Mutating a minibinder against the head-tail adaptor protein

The starting design was a 69-residue minibinder that laid its fourth helix across the strands of its target, the head-tail adaptor protein.

Target sequence: METIEVWRGQSTTDTDGNPIQGKPVRVGTFQAMVAPTSTTDQTEENASPQTIEYTIHIRGSQPTGIQATDLIKVRGILLPVKGKPQVWNNLHGRHIGDVITVGEREG

Starting binder sequence: SWFMSDAELKAALYLFQLIKGLKEATEKELENMSEKELKKFLKRFAKKYGYPNIYTLEMSIEAVVDDAN

Here is the predicted structure of the unmutated complex.
Amino acid sequence: METIEVWRGQSTTDTDGNPIQGKPVRVGTFQAMVAPTSTTDQTEENASPQTIEYTIHIRGSQPTGIQATDLIKVRGILLPVKGKPQVWNNLHGRHIGDVITVGEREG
Amino acid sequence: SWFMSDAELKAALYLFQLIKGLKEATEKELENMSEKELKKFLKRFAKKYGYPNIYTLEMSIEAVVDDAN
């Protein structure tokens, strides 16, 4: 299990009062299980990933609130969230955990 | 390692198999596995049933087993 950081952009105002997108700030930290994301679903050994991608698993009693637009710092690398975070619940609505894919987006 | 203890995961995995109608390992076979053997078993299980990794499999096991209690 390892610590990951959630970084989020914020709207702010420059000294002249103009609205700007501020630098991301750290909005949280979580303990997570981190696995490399396979880019191949086939059994062929010669297929290889073209980008660094991780699947992050966070357990807890409540959803993390991680957003699709967040950046995640994992293993010393700040990576964007890919797709939408998955919120896993059982059939009674009890939260099991979040699954977040991170990595550089293609093109 | 995984989120549950070895003993908790083995018990949950056995119940998961019963609920899903699977027979990949008996209760005694699971109990007798070392940590290395359990990791290898879970990797094979995840690959066979289409789970992306052992941590996603563990979460799926908990979602089903916790729901049964």
């Amino acid at each position: 299990m390892e610590t990951i950081e959630v970084w989020r952009g914020q709207s702010t105002t420059d000294t002249d009062g103009n609205p700007i997108q501020g630098k991301p700030v750290r909005v949280g930290t979580f303990q997570a299980m981190v696995a490399p994301t396979s880019t191949t679903d086939q059994t062929e050994e010669n297929a290889s990933p073209q980008t660094i991608e991780y699947t992050i698993h966070i357990r807890g009693s409540q959803p993390t609130g991680i957003q699709a637009t967040d950046l995640i710092k994992v293993r010393g690398i700040l990576l964007p969230v890919k797709g939408k975070p998955q919120v896993w619940n059982n059939l009674h609505g009890r939260h099991i955990g979040d699954v977040i894919t991170v990595g550089e987006r293609e093109g | 390692s995984w989120f549950m203890s070895d003993a908790e995961l083995k018990a949950a995995l056995y119940l998961f198999q019963l609920i899903k109608g699977l027979k990949e390992a008996t209760e005694k076979e699971l109990e007798n596995m070392s940590e290395k053997e359990l990791k290898k078993f879970l990797k094979r299980f995840a690959k066979k049933y289409g789970y992306p990794n052992i941590y996603t499999l563990e979460m799926s096991i908990e979602a089903v087993v916790d729901d049964a209690n």

Along that helix, Y55 rested on target M33, A35 and H57, and T56 hydrogen-bonded to target H57 and touched W88. Binder M59 sat among target H57, R59, W88, I96, G97 and V99. Binder E62 and D66 formed salt bridges with target R59 and R94, respectively, while F3 and N53 reached in from the binder's loops. All structures and outcomes here were computed, and none was measured in an experiment. Each step mutated the binder from the baseline, meaning the best design up to that point.

1. When it came to Y55→S, predicted binding got much worse. The tyrosine ring had covered target M33, A35 and H57, and with serine the binder could no longer be placed reliably. Serine keeps a hydroxyl but has little surface to bury, which suggested that the ring mattered. The starting design remained the baseline.

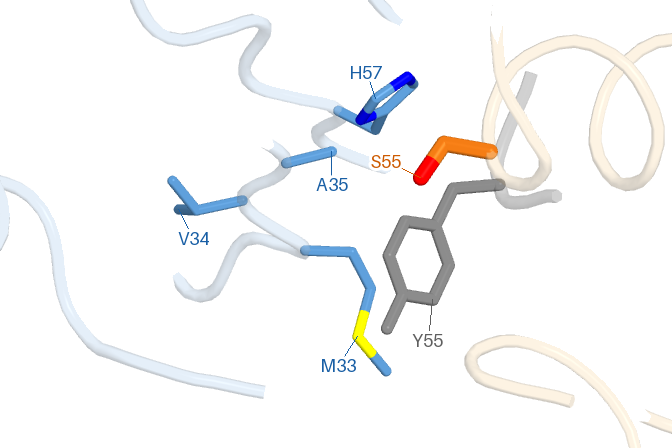
Y55→S laid onto the earlier pose, with the old side chain gray, the new one orange, and target M33, V34, A35 and H57 blue. Here and below, any dashes link polar atoms that lie close in one sampled model; the text follows the consensus of the predictions, so the two can differ.

2. Owing to P52→Q, the modelled complex strengthened. The loop proline had made no consistent contact, whereas glutamine hydrogen-bonded to target T55. Binder D67 also met target H92, although binder N53 left target A35 and T56 lost its bond to target H57. The reach of the new amide plausibly explained the gain, and Q52 was carried forward.

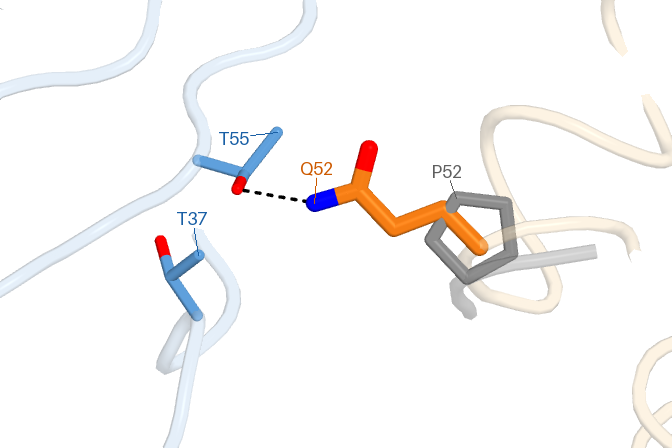
P52→Q with target T37 and T55.

3. F3→D with D66→L, compared with the baseline, was predicted to reduce affinity. Phenylalanine had lain against target M1, M33, H57 and R59, but aspartate only grazed M1 and R59. Leucine gave up the hydrogen bond to target N90 and the salt bridge with R94, although binder D67 took over bonding to N90. Either mutation could have been responsible, and neither was kept.

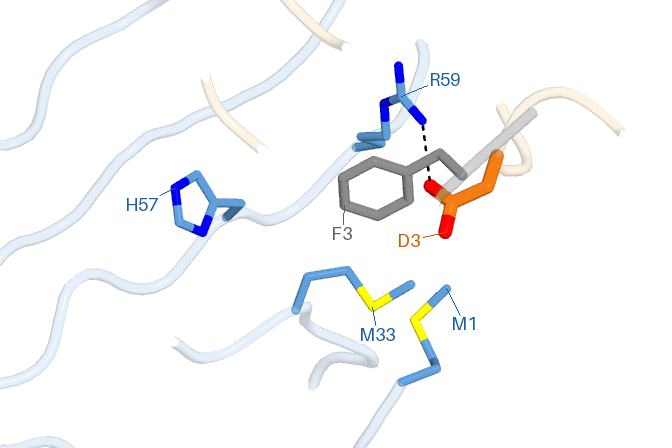
F3→D with target M1, M33, H57 and R59.

4. With Y55→W, computed binding got worse. Tryptophan met the same target residues as tyrosine, M33, A35 and H57, while farther along the helix D67 lost touch with target H92. The larger ring may have shifted the helix, but the local contacts did not explain the decline. Tyrosine stayed.

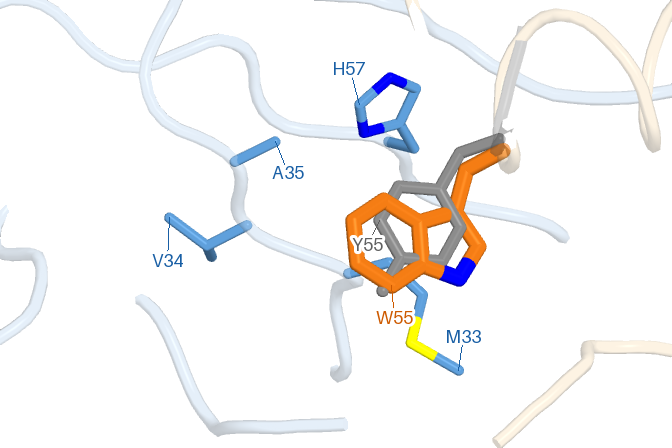
Y55→W beside target M33, V34, A35 and H57.

5. Owing to Y55→G, the predicted complex weakened greatly and had no dependable arrangement. Glycine left no side chain to cover target M33, A35 and H57, and it also tends to destabilize helices. Both effects may have contributed, and the mutation was dropped.

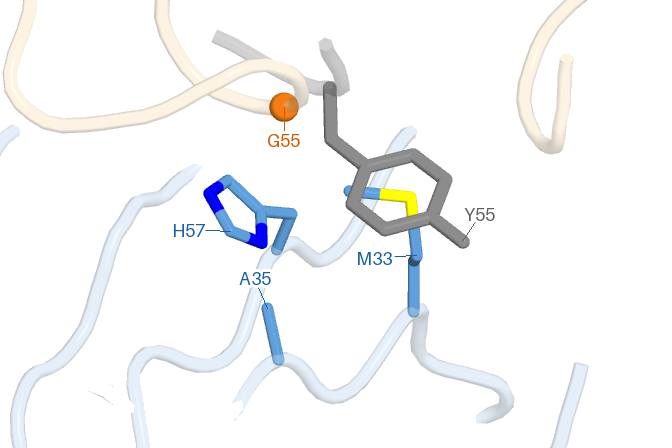
Y55→G with target M33, A35 and H57.

6. Y55→G together with M59→F was predicted to reduce affinity far below the baseline's. The pair removed the tyrosine ring and put a rigid ring where methionine had fitted against target W88, G97, V99 and their neighbors. No reliable placement emerged. Since Y55→G alone had been very damaging, this step said little about phenylalanine, and both were discarded.

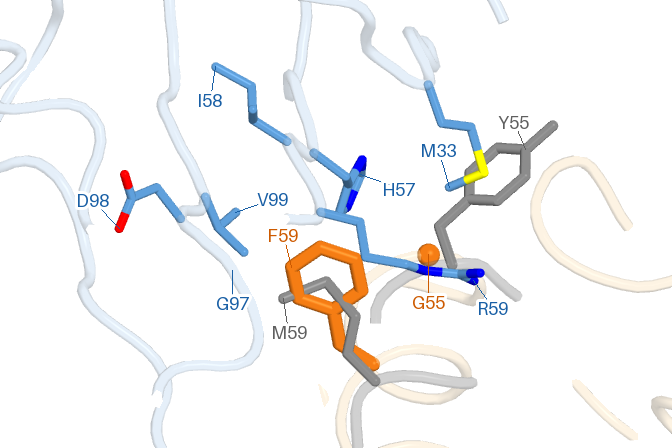
M59→F and Y55→G with target M33, H57, R59, G97 and V99.

7. When it came to Y55→I and D66→L, predicted binding declined. Isoleucine still touched target M33 and H57 but missed A35, and leucine again forfeited the polar links to target N90 and R94. Binder W2 gained target M33, while F3 lost target M1 and H57. A branched hydrophobic residue seemed a partial substitute for the ring, but the two mutations' effects could not be separated. The baseline stood.

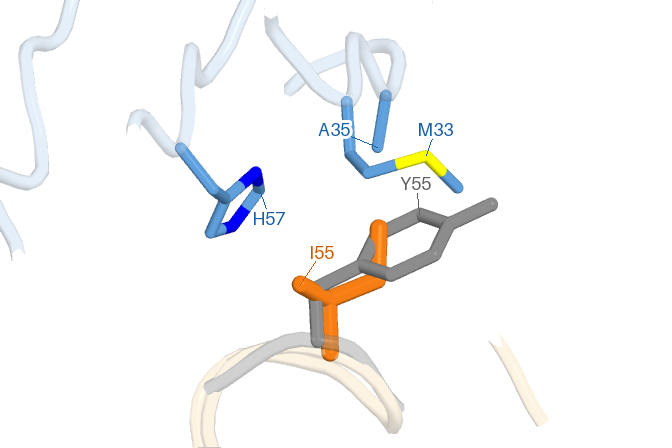
Y55→I against target M33, A35 and H57.

8. As a result of T56→S, the modelled complex weakened. Threonine had only brushed target H57 and W88, whereas serine formed a hydrogen bond to H57. However, binder M59 lost its contact with target I96. Threonine's methyl group may have helped seat the neighboring side chains in a way the added bond could not replace, and T56 was retained.

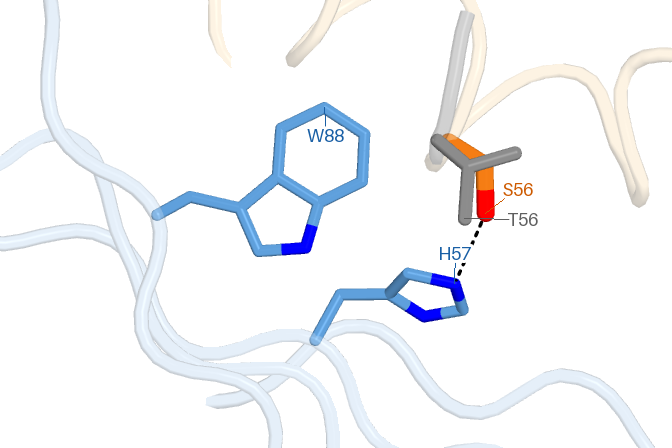
T56→S with target H57 and W88.

9. Y55→S, now compared with a baseline carrying Q52, was again predicted to reduce affinity sharply. Without the ring over target M33, A35 and H57, the binder's position became uncertain. The hydrogen bond gained in step 2 apparently could not compensate, and the baseline was unchanged.

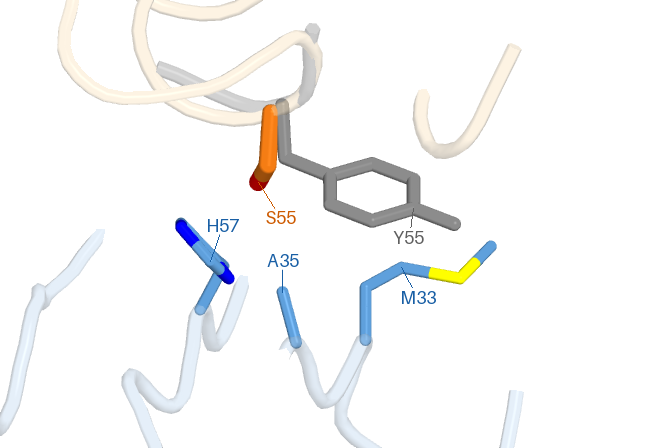
Y55→S laid onto the earlier pose, with target M33, A35 and H57.

10. With Y55→R and A63→Y, computed binding got far worse, and no trustworthy complex formed. Arginine brought a flexible, charged side chain to the largely nonpolar patch that Y55 had covered. Tyrosine added considerable bulk where A63 had touched target N90. Earlier steps made the loss of Y55 a likely cause, though crowding at binder position 63 remained possible. Neither was kept.

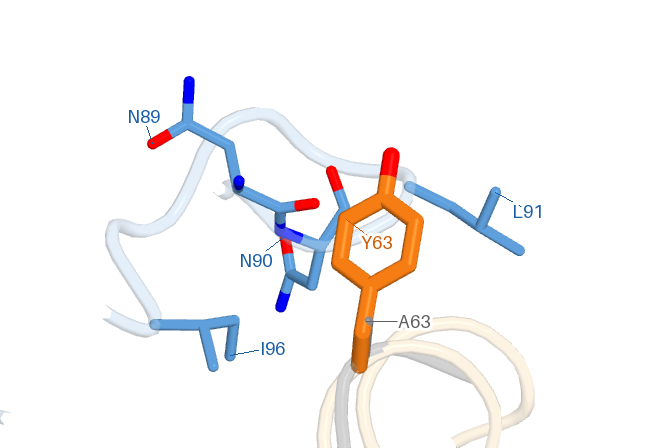
A63→Y laid onto the earlier pose, with target N89, N90, L91 and I96.

11. Owing to M4→K, the predicted complex strengthened. Methionine had made no lasting contact, and lysine only skimmed target R59. The larger change was nearby: binder W2 settled against target M33, H57 and I58, while F3 withdrew from target M1, M33 and H57. The benefit was probably indirect, through a rearranged loop that presented tryptophan to the strands. K4 joined the baseline.

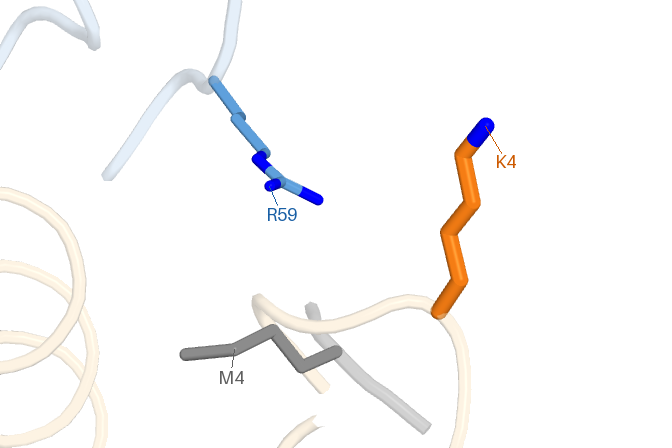
M4→K near target R59.

12. E27→K with A63→I, compared with the baseline, was predicted to leave affinity about the same. Position 27, in the binder's second helix, made no regular contact with either charge. Alanine's backbone had hydrogen-bonded to that of target L91, whereas isoleucine leaned on target W88, N90 and I96, and binder D67 reached target L91. The contacts did not explain why this brought no net gain. The pair was set aside.

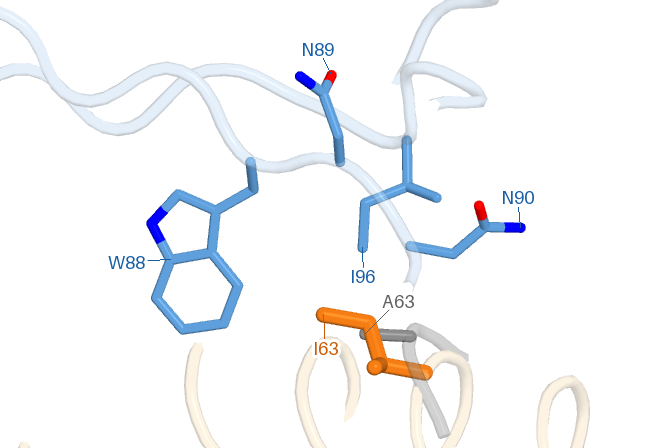
A63→I with target W88, N89, N90 and I96.

13. When it came to E58→Q and A63→I, predicted binding got better. Isoleucine nestled among target W88, N90, L91 and I96, and binder T56 and D67 gained target W88 and L91, respectively. Some packing was lost, including that of binder M59 on target H57. Binder position 58 engaged the target neither before nor after, so added nonpolar burial was a plausible explanation, but this step could not divide the credit. Both mutations were carried forward.

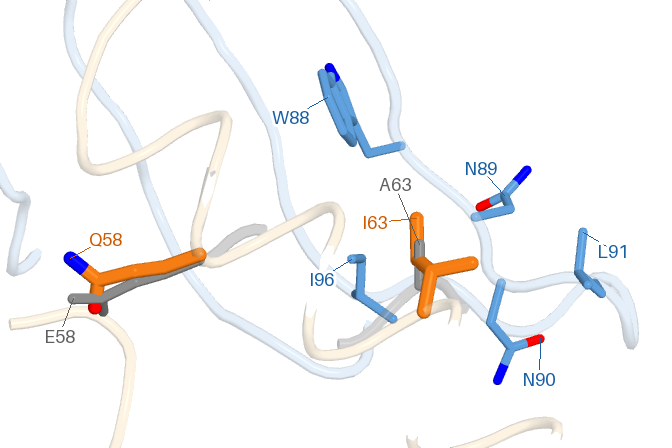
A63→I and E58→Q with target W88, N89, N90, L91 and I96.

14. Following N53→Y and M59→Q, the modelled complex weakened severely and lost any well-defined placement. Asparagine had hydrogen-bonded to target H57, and methionine had lain on target W88, G97 and V99. Glutamine is close to methionine in length, but its amide is costly to bury without partners, and tyrosine is much bulkier than asparagine. Either could have disrupted the fit, and both were dropped.

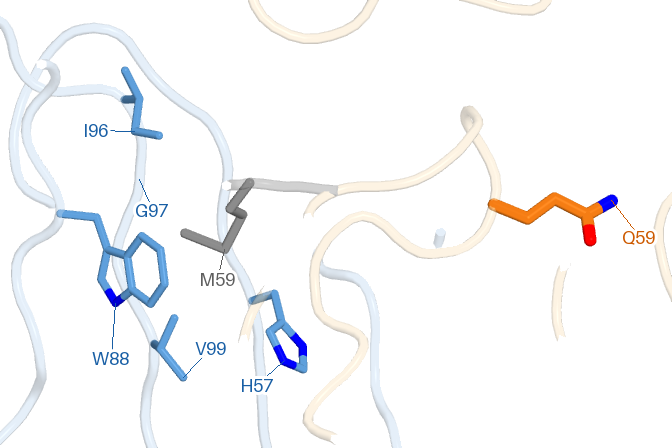
M59→Q laid onto the earlier pose, with target H57, W88, I96, G97 and V99.

15. Q52→V with D67→F was predicted to lower affinity relative to the baseline. Valine could not keep the hydrogen bond to target T55, phenylalanine merely touched target L91 as aspartate had, and binder T56 came off target W88. A cost from the missing bond would agree with step 2, although it was not isolated here. The baseline held.

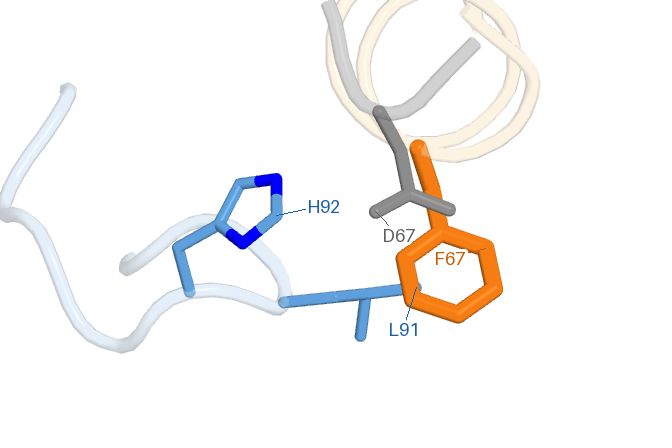
D67→F beside target L91 and H92.

16. With L22→I and M59→F, computed binding got much worse. Binder position 22 had no stable contact in either form. Phenylalanine kept methionine's partners, target W88, G97 and V99, and added H57, R59 and I96. Meanwhile, binder W2 lost target H57 and I58 and its backbone hydrogen bond to target R59. The ring may have gained its contacts at a neighbor's expense. Neither mutation was retained.

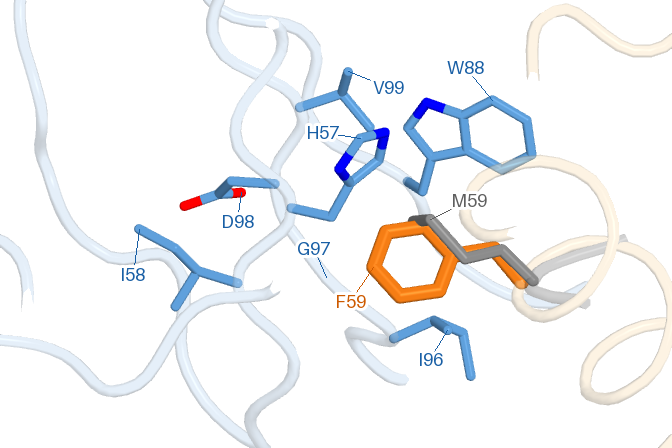
M59→F with target H57, I58, W88, I96, G97 and V99.

17. Owing to the reversion I63→A, the predicted complex weakened. Alanine lost target W88 and made only glancing contact with N89, N90, L91 and I96, and binder T56 also left target W88. Because Q58 was still present, this step isolated a contribution from isoleucine in this baseline, probably from filling space that alanine could not reach. I63 stayed.

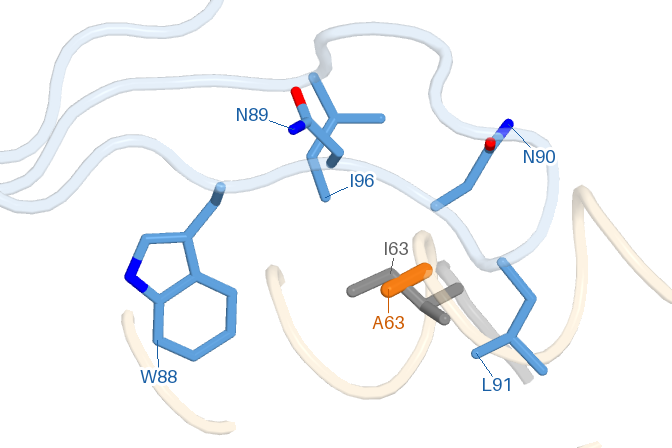
I63→A with target W88, N89, N90, L91 and I96.

18. M59→F alone, compared with the baseline, was predicted to reduce affinity greatly, so the decline in step 16 did not require L22→I. The ring again touched more of the target than methionine had, but binder W2 lost target I96 and I63 lost target L91. The site seemed to suit a flexible, unbranched side chain better than a rigid ring, and methionine was kept.

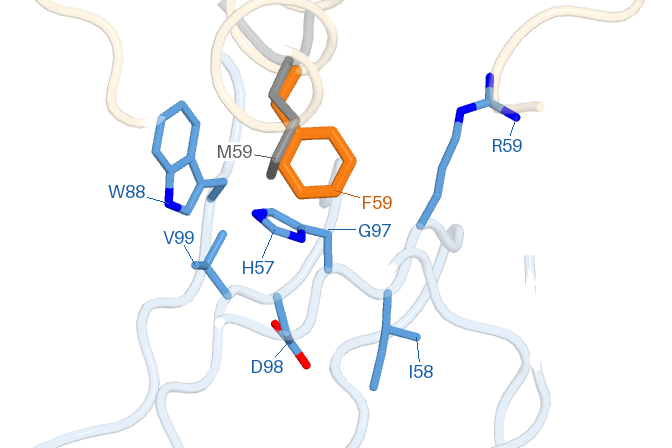
M59→F with target H57, I58, R59, W88, G97 and V99.

The best design overall came from step 13. It carried M4→K, P52→Q, E58→Q and A63→I, had a confidently modelled interface, and was predicted to bind far better than the starting design.

Final binder sequence: SWFKSDAELKAALYLFQLIKGLKEATEKELENMSEKELKKFLKRFAKKYGYQNIYTLQMSIEIVVDDAN

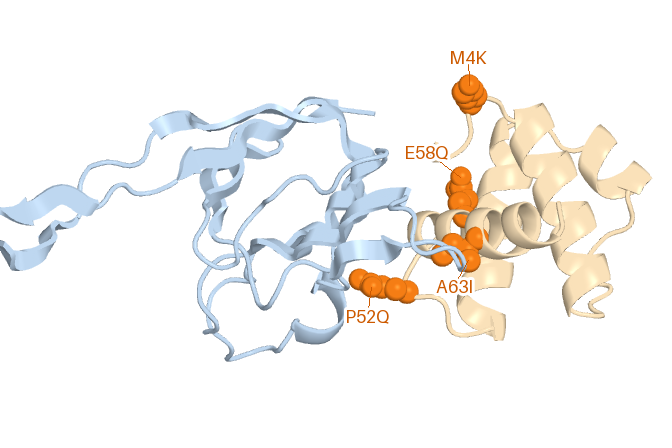
The whole final complex, with the target pale blue, the binder pale orange, and side chains that differ from the start as orange spheres.

Taken together, the predictions favored a helix with closely fitted, mostly nonpolar side chains facing the target's strands. Tyrosine at binder position 55, over target M33, A35 and H57, outperformed both small residues and tryptophan. Flexible methionine at 59 suited target W88, G97 and V99. Threonine was preferred to serine at 56, and isoleucine to alanine at 63, both beside target W88.

Around that core, the favored design placed polar residues where they had partners: binder Q52 with target T55, N53 with target H57, and E62 with target R59. Of these, only Q52 was tested alone. Lysine was favored at binder position 4, apparently because it let W2 lie against target M33, H57 and I58. The predictions argued against replacing Y55 or putting phenylalanine at 59. Less certainly, since the mutations came in pairs, they also disfavored a polar residue at 59 and hydrophobic replacements for the polar residues at the edge. An added contact or hydrogen bond was no guarantee of better predicted binding when the surrounding packing suffered.